Q: How does a nanobody grip a mostly helical patch rich in alanine and leucine, with acidic loop residues along its edge?

A: It has to cover a shallow, greasy surface while accommodating the charges beside it. The target is a STAS domain-containing protein from Aquabacterium sp. All structures and outcomes here are computed predictions, which real binding may not follow.

Q: The target sequence is: MTSDYALPAELTIYTIGEVHAQCLNWMKQDQAEHIRLRINAGEVTEVDAAGIQLLLSLSKSLLADHRELQLLSPSTALAAACSALGVDSLLGSPERKGAAQ

The starting nanobody is: QVQLVESGGGLVQAGGSLRLSCAASGFTYSILATWWYRQAPGKEREWVAAINRSGSKTWYADSVKGRFTISRDNAKNTVYLQMNSLKPEDTAVYYCNVAYLVSGPGFGQYWGQGTQVTVSA

Computed backbone of the complex, before any changes:
Amino acid sequence: MTSDYALPAELTIYTIGEVHAQCLNWMKQDQAEHIRLRINAGEVTEVDAAGIQLLLSLSKSLLADHRELQLLSPSTALAAACSALGVDSLLGSPERKGAAQ
Amino acid sequence: QVQLVESGGGLVQAGGSLRLSCAASGFTYSILATWWYRQAPGKEREWVAAINRSGSKTWYADSVKGRFTISRDNAKNTVYLQMNSLKPEDTAVYYCNVAYLVSGPGFGQYWGQGTQVTVSA
């Protein structure tokens, strides 16, 4: 039984190499069996633009394979960083068409 | 050649105020977003506040809401953190971090060197 991968507390230029490798491993374990790749983001306490770039790059790679990135329970720090950069879509914006009311 | 310099730190009594500045120079492209973080001795860095490119939207950690205000002056490439009602728990080195445009895909980032804030009881 495999639990969903969780982003580490530090998602920055200093950690993105290791986090990227972990994300690639997670994609392999999932073997594209789910249209949404689930990643827990509740533990992120420190994030910079390099961390956001990694998430955008991952989302783009998944999209090329007709899949989506799903960040679960994004922390306040991560949500604020995404919003400040204008990439709120990473937060699982309610594309989520059924909720448009 | 890029520089990001924090200033305005110092020693202040509890209940007092300080205004930090984060001045950017040498950046070829626009600065998009700025964050303030702080780090007390022996602790991990803690996010404090964020501001978007225009300065129209701001975000704050719960521990500082109502006491701190982030703002920016884009003509001076400077972001400010106004810190009011300071507590000893606010003692830390304060860092700014920026995201900026690059000519390729993605964003550049840069961390400042930090400025010490010490709040005495």

Numbering runs sequentially along each chain, and mutations are always in the nanobody. What does Ala33→Ile do in CDR1?

A: Ala33 rests against target Ala84 and Leu85. The modelled interaction gets much weaker, with no reliable pose. A branched side chain probably cannot fit where a methyl group sits.

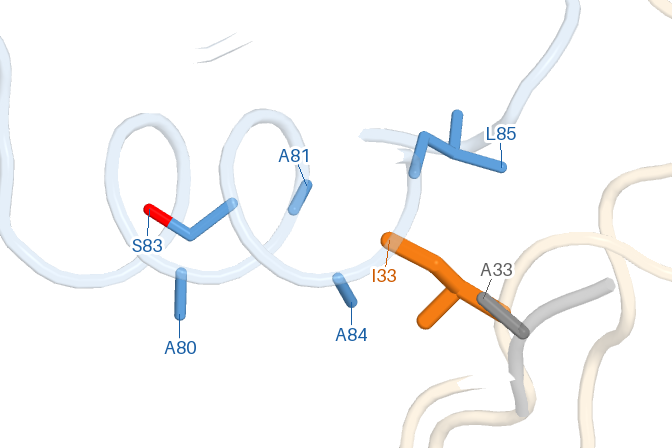
Ala33→Ile overlaid on the earlier pose near target Ala84 and Leu85, with the old side chain gray, the new one orange and the target blue. Throughout, dashed lines are the polar contacts of just the one model drawn; a bond that most other predictions lack is treated as absent in the text.

Q: What about Gln109→Thr in CDR3?

A: Gln109 lies against target Ile13, Asp48 and Ala49. This design outperforms the start in silico and becomes the running best. Threonine keeps those partners, and the nanobody's Trp111 now reaches target Glu46. The shorter side chain may let this edge settle closer.

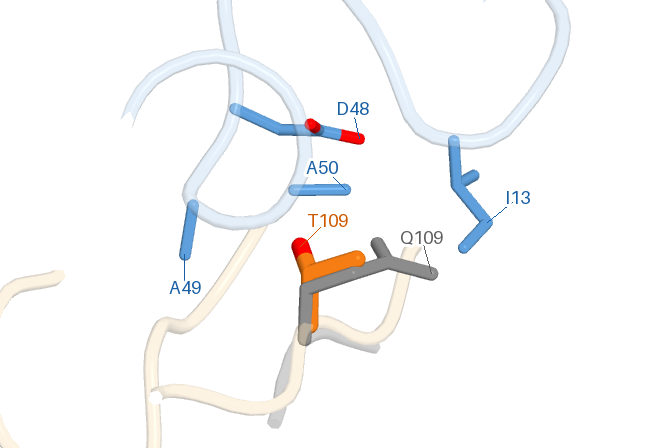
Gln109→Thr beside target Ile13, Asp48 and Ala49.

Q: And Leu32→Ile/Trp59→Leu/Asn97→Asp?

A: Leu32 touches target Leu85, Trp59 covers target Ala80, Ser83 and Ala84, and Asn97 grazes target Val47 and Asp48. The combination is computed to be highly unfavorable, without a dependable pose. Asp97 might repel target Asp48, though no mutation is isolated.

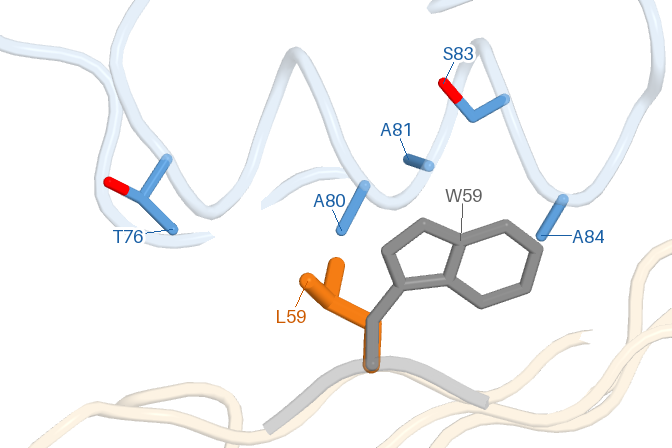
Trp59→Leu overlaid on the earlier pose near target Ala80, Ser83 and Ala84.

Q: How does Gly106→Phe fare?

A: Gly106, in CDR3, only brushes target Gln53. The modelled interaction gets stronger, making this the running best. Phenylalanine also just brushes that residue, so contacts do not explain the gain. Replacing glycine may stiffen the loop.

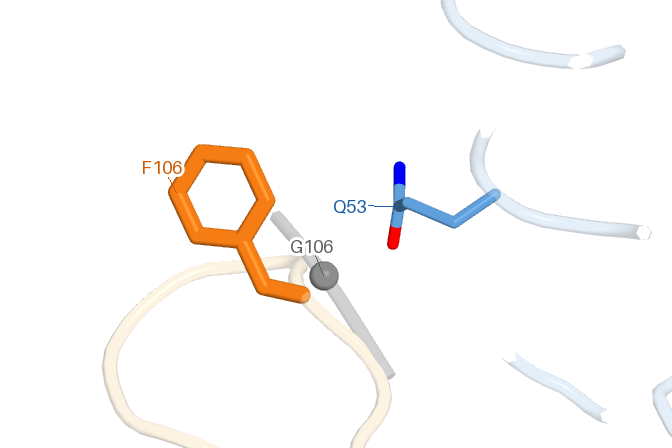
Gly106→Phe near target Gln53.

Q: What comes of Trp35→Val/Ile51→Leu/Asn97→His?

A: Trp35 sits on target Ala81 and Leu85, while Ile51 skims target Ala84 and Asn97 skims the acidic loop. The design is expected to be a far weaker binder, and its placement is uncertain. Valine may leave a hollow, but either other mutation could be responsible.

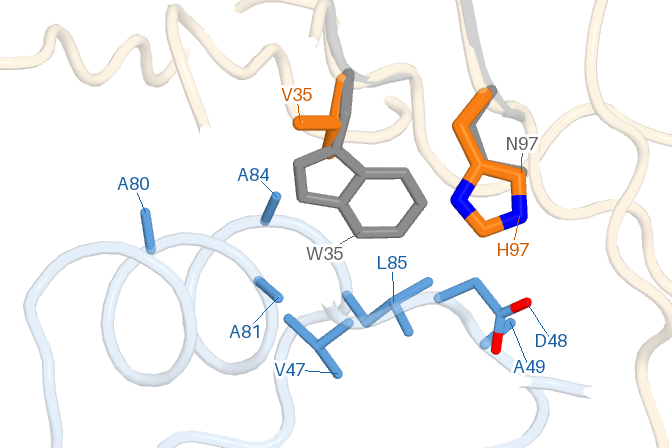
Trp35→Val/Asn97→His overlaid on the earlier pose near target Val47, Asp48, Ala81 and Leu85.

Q: And Ile51→Tyr, in CDR2?

A: Ile51 hardly meets target Ala84. The mutant underperforms the running best in silico. Tyrosine makes equally little contact, so the cost may lie in the nanobody's own packing.

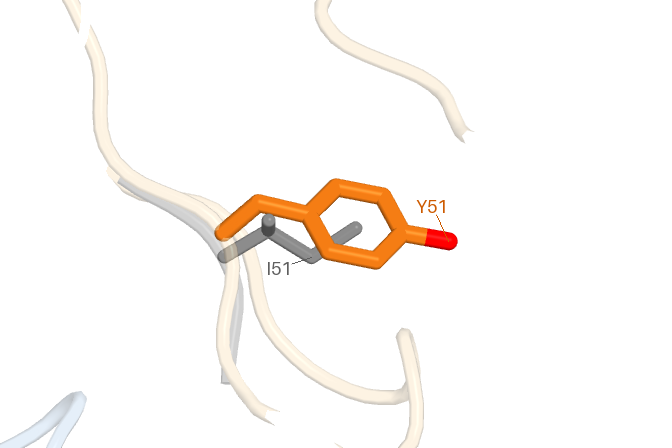
Ile51→Tyr, with no target residue close enough to be drawn.

Q: What does Ala99→Ile do?

A: Ala99, in CDR3, nestles against target Leu85. The modelled interaction weakens sharply, and no trustworthy pose emerges. As at position 33, there seems to be too little room for isoleucine.

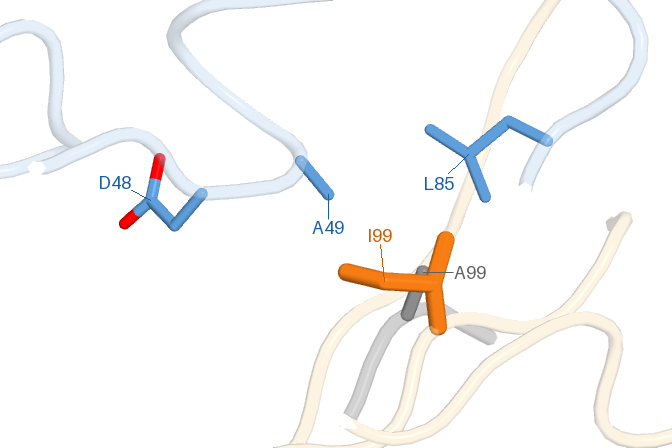
Ala99→Ile near target Asp48, Ala49 and Leu85.

Q: How about Phe107→Tyr?

A: Phe107 contacts target Ala49, Leu56 and Leu85, and makes a backbone hydrogen bond with target Gln53. The computed interaction is about unchanged, so phenylalanine stays. Tyrosine loses the alanine contact but keeps the rest, suggesting that the hydroxyl is tolerated without helping.

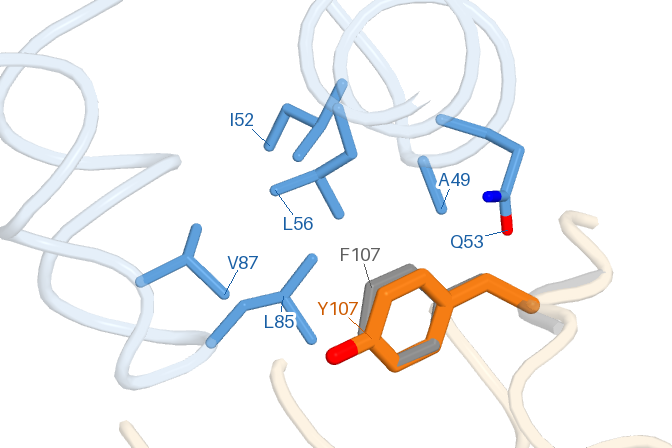
Phe107→Tyr among target Ala49, Gln53, Leu56 and Leu85.

Q: What happens with Trp35→Arg/Asn97→Phe/Phe107→Asn?

A: Trp35 and Phe107 both cover target Leu85, and Asn97 borders target Val47 and Asp48. This design underperforms badly in silico, with no convincing pose. Putting charged and polar groups over a greasy patch is a plausible cause, although Phe97 may contribute.

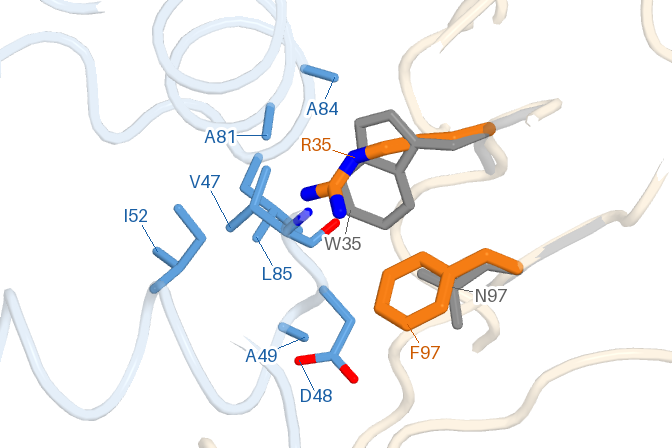
Trp35→Arg/Asn97→Phe overlaid on the earlier pose near target Val47, Asp48, Ala81 and Leu85.

Q: And Trp59→Phe by itself?

A: Trp59 spans target Ala80, Ser83 and Ala84. The design is expected to bind about as well as the running best, which stands. Phenylalanine reaches the same residues, so a single ring seems enough, though the nanobody's Thr109 loses target Ala49.

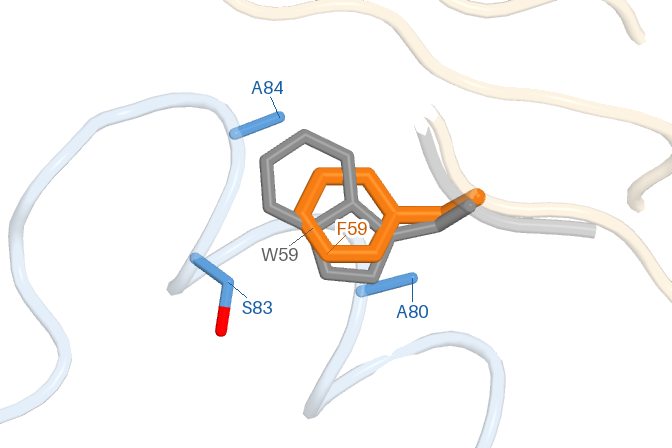
Trp59→Phe against target Ala80, Ser83 and Ala84.

Q: What of Leu32→His/Trp35→Met/Trp59→Phe?

A: Leu32 and Trp35 share target Leu85, Trp35 also meets target Ala81, and Trp59 lies along the same helix. The set is computed to be favorable, and all three carry forward. His32 and Phe59 keep their predecessors' partners, while Met35 retains only target Ala81. The nanobody's Phe107 loses target Leu56, and its Thr109 loses target Ala49.

These losses do not explain the gain. Phe59 was neutral alone, which points to His32, Met35 or the combination.

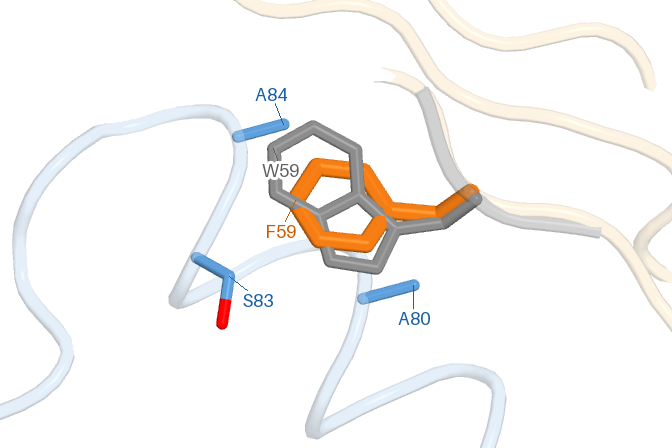
Trp59→Phe in the combined design, beside target Ala80, Ser83 and Ala84.

Q: How does His32→Leu/Phe59→Trp/Thr109→Asp compare?

A: His32 meets target Leu85, Phe59 covers the neighboring helix face, and Thr109 touches target Ile13 and Asp48. The modelled interaction gets far weaker, leaving the pose unresolved. Repulsion between Asp109 and target Asp48 is a likely suspect, but the restored residues might also suit Met35 poorly.

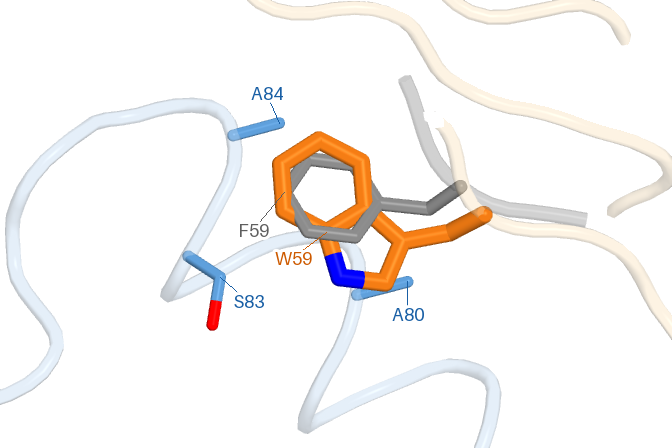
Phe59→Trp beside target Ala80, Ser83 and Ala84.

Q: And His32→Tyr?

A: His32 leans on target Leu85. The mutant is expected to be a weaker binder. Tyrosine keeps that contact, and the nanobody even regains target Leu56 and Ala49, so contacts give no explanation. The larger ring may fit less comfortably.

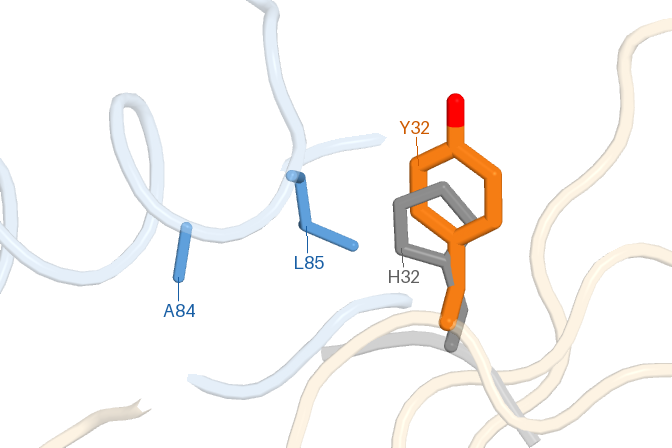
His32→Tyr near target Ala84 and Leu85.

Q: What does Phe59→Leu change?

A: Phe59 rests on target Ala80, Ser83 and Ala84. The design holds level in silico, and Phe59 stays. Leucine covers the same stretch, while the nanobody's Lys57 now touches and hydrogen-bonds to target Ser83. Hydrophobic cover apparently matters more here than aromaticity.

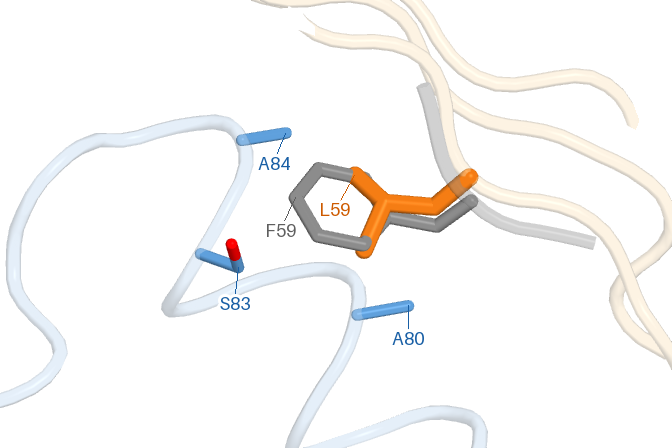
Phe59→Leu against target Ala80, Ser83 and Ala84.

Q: What about Asn97→Lys/Phe106→Val/Thr109→Ile?

A: Asn97 grazes target Val47 and Asp48, Phe106 by now lies against target Gln53, and Thr109 meets target Ile13 and Asp48. Together the mutations are computed to be strongly unfavorable, with no reliable pose. Lysine and isoleucine may crowd the acidic loop, but individual effects are unknown.

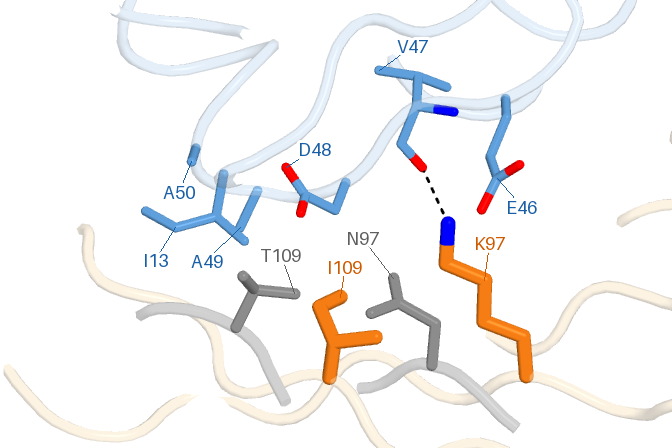
Thr109→Ile/Asn97→Lys near target Ile13, Val47, Asp48 and Ala49.

Q: And Ile51→Val/Asn97→Trp/Pro105→Gln?

A: The old residues make only glancing contact: Ile51 with target Ala84, Asn97 with target Val47 and Asp48, and Pro105 with target Gln53. The design falls far below the running best in silico. Yet Trp97 presses against target Val47, Asp48 and Ala49 and hydrogen-bonds to the valine's backbone, while the other two stay marginal. Its bulk, or losing proline's rigidity, may outweigh those contacts.

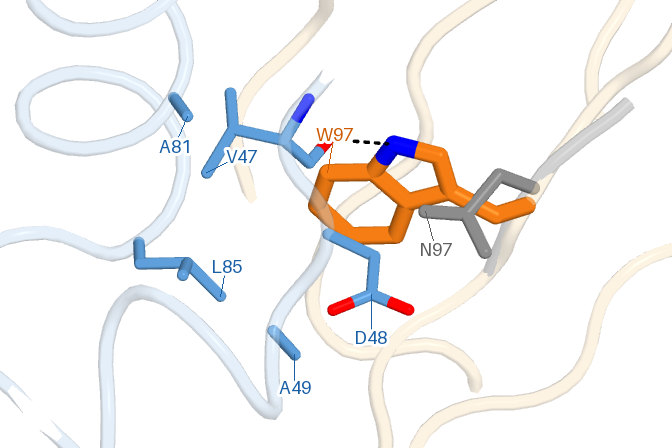
Asn97→Trp beside target Val47, Asp48 and Ala49.

Q: How does Thr109→Tyr do?

A: Thr109 tucks against target Ile13 and Asp48. A much weaker binder is expected, and its position is uncertain. This spot accepts glutamine and threonine, so a broad, rigid ring is probably too much.

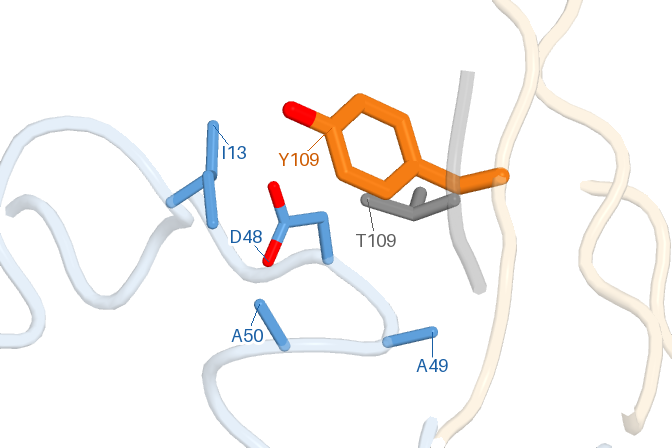
Thr109→Tyr near target Ile13, Asp48 and Ala49.

Q: What follows from Asn52→Val/Pro105→Leu/Gly108→Ile?

A: Asn52 sits against target Ala84, while Pro105 and Gly108 skim target Gln53 and Ala49, respectively. The modelled interaction gets much weaker. Val52 and Leu105 keep similar contacts, but Ile108 makes no lasting one. The nanobody's Ala33 loses target Leu85, and its Phe59 loses target Ala80 and Ala84. Replacing proline and glycine may reshape CDR3 and shift the nanobody.

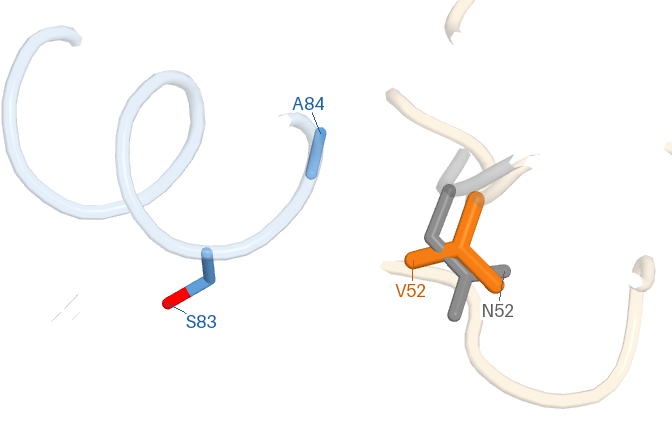
Asn52→Val beside target Ser83 and Ala84.

Q: Which design is best overall?

A: The one with Leu32→His/Trp35→Met/Trp59→Phe/Gly106→Phe/Gln109→Thr. It far outperforms the start in silico, with a confidently predicted interface.

Its sequence is: QVQLVESGGGLVQAGGSLRLSCAASGFTYSIHATMWYRQAPGKEREWVAAINRSGSKTFYADSVKGRFTISRDNAKNTVYLQMNSLKPEDTAVYYCNVAYLVSGPFFGTYWGQGTQVTVSA

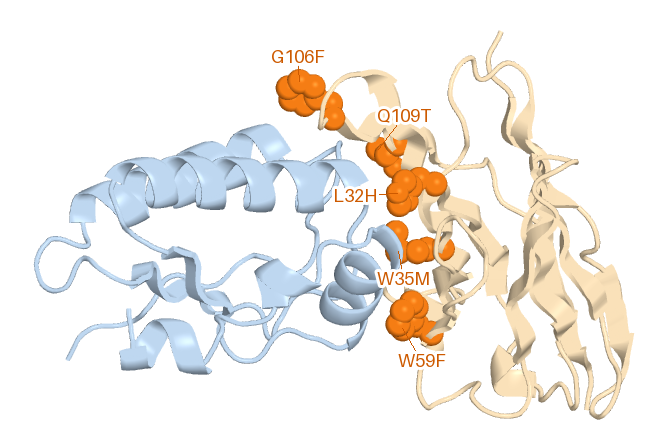
The final complex, with the target pale blue, the nanobody pale orange and the side chains that differ from the start as orange spheres.

Q: What does this target want from a binder?

A: The predictions favor close hydrophobic cover of the target helix from Thr76 to Leu85. The nanobody supplies it with small alanines at 33 and 99, Trp47, Met35 in company with His32, and a sizeable nonpolar residue at 59. In CDR3, they favor phenylalanine at 106, beside target Gln53, and either phenylalanine or tyrosine at 107, over target Leu85.

At the acidic edge, the modelled interface uses the nanobody's Arg45 for a salt bridge to target Glu46. Its Tyr37 hydrogen-bonds to the backbone of target Val47, and its Trp111 to target Asp48. These framework residues were never varied. Compact threonine is favored at nearby position 109.

The predictions argue against isoleucine at 33 or 99 and tyrosine at 32, 51 or 109. Replacing Asn97 or Pro105, or adding negative charge near target Asp48, also looks risky, though that evidence comes only from combined mutations.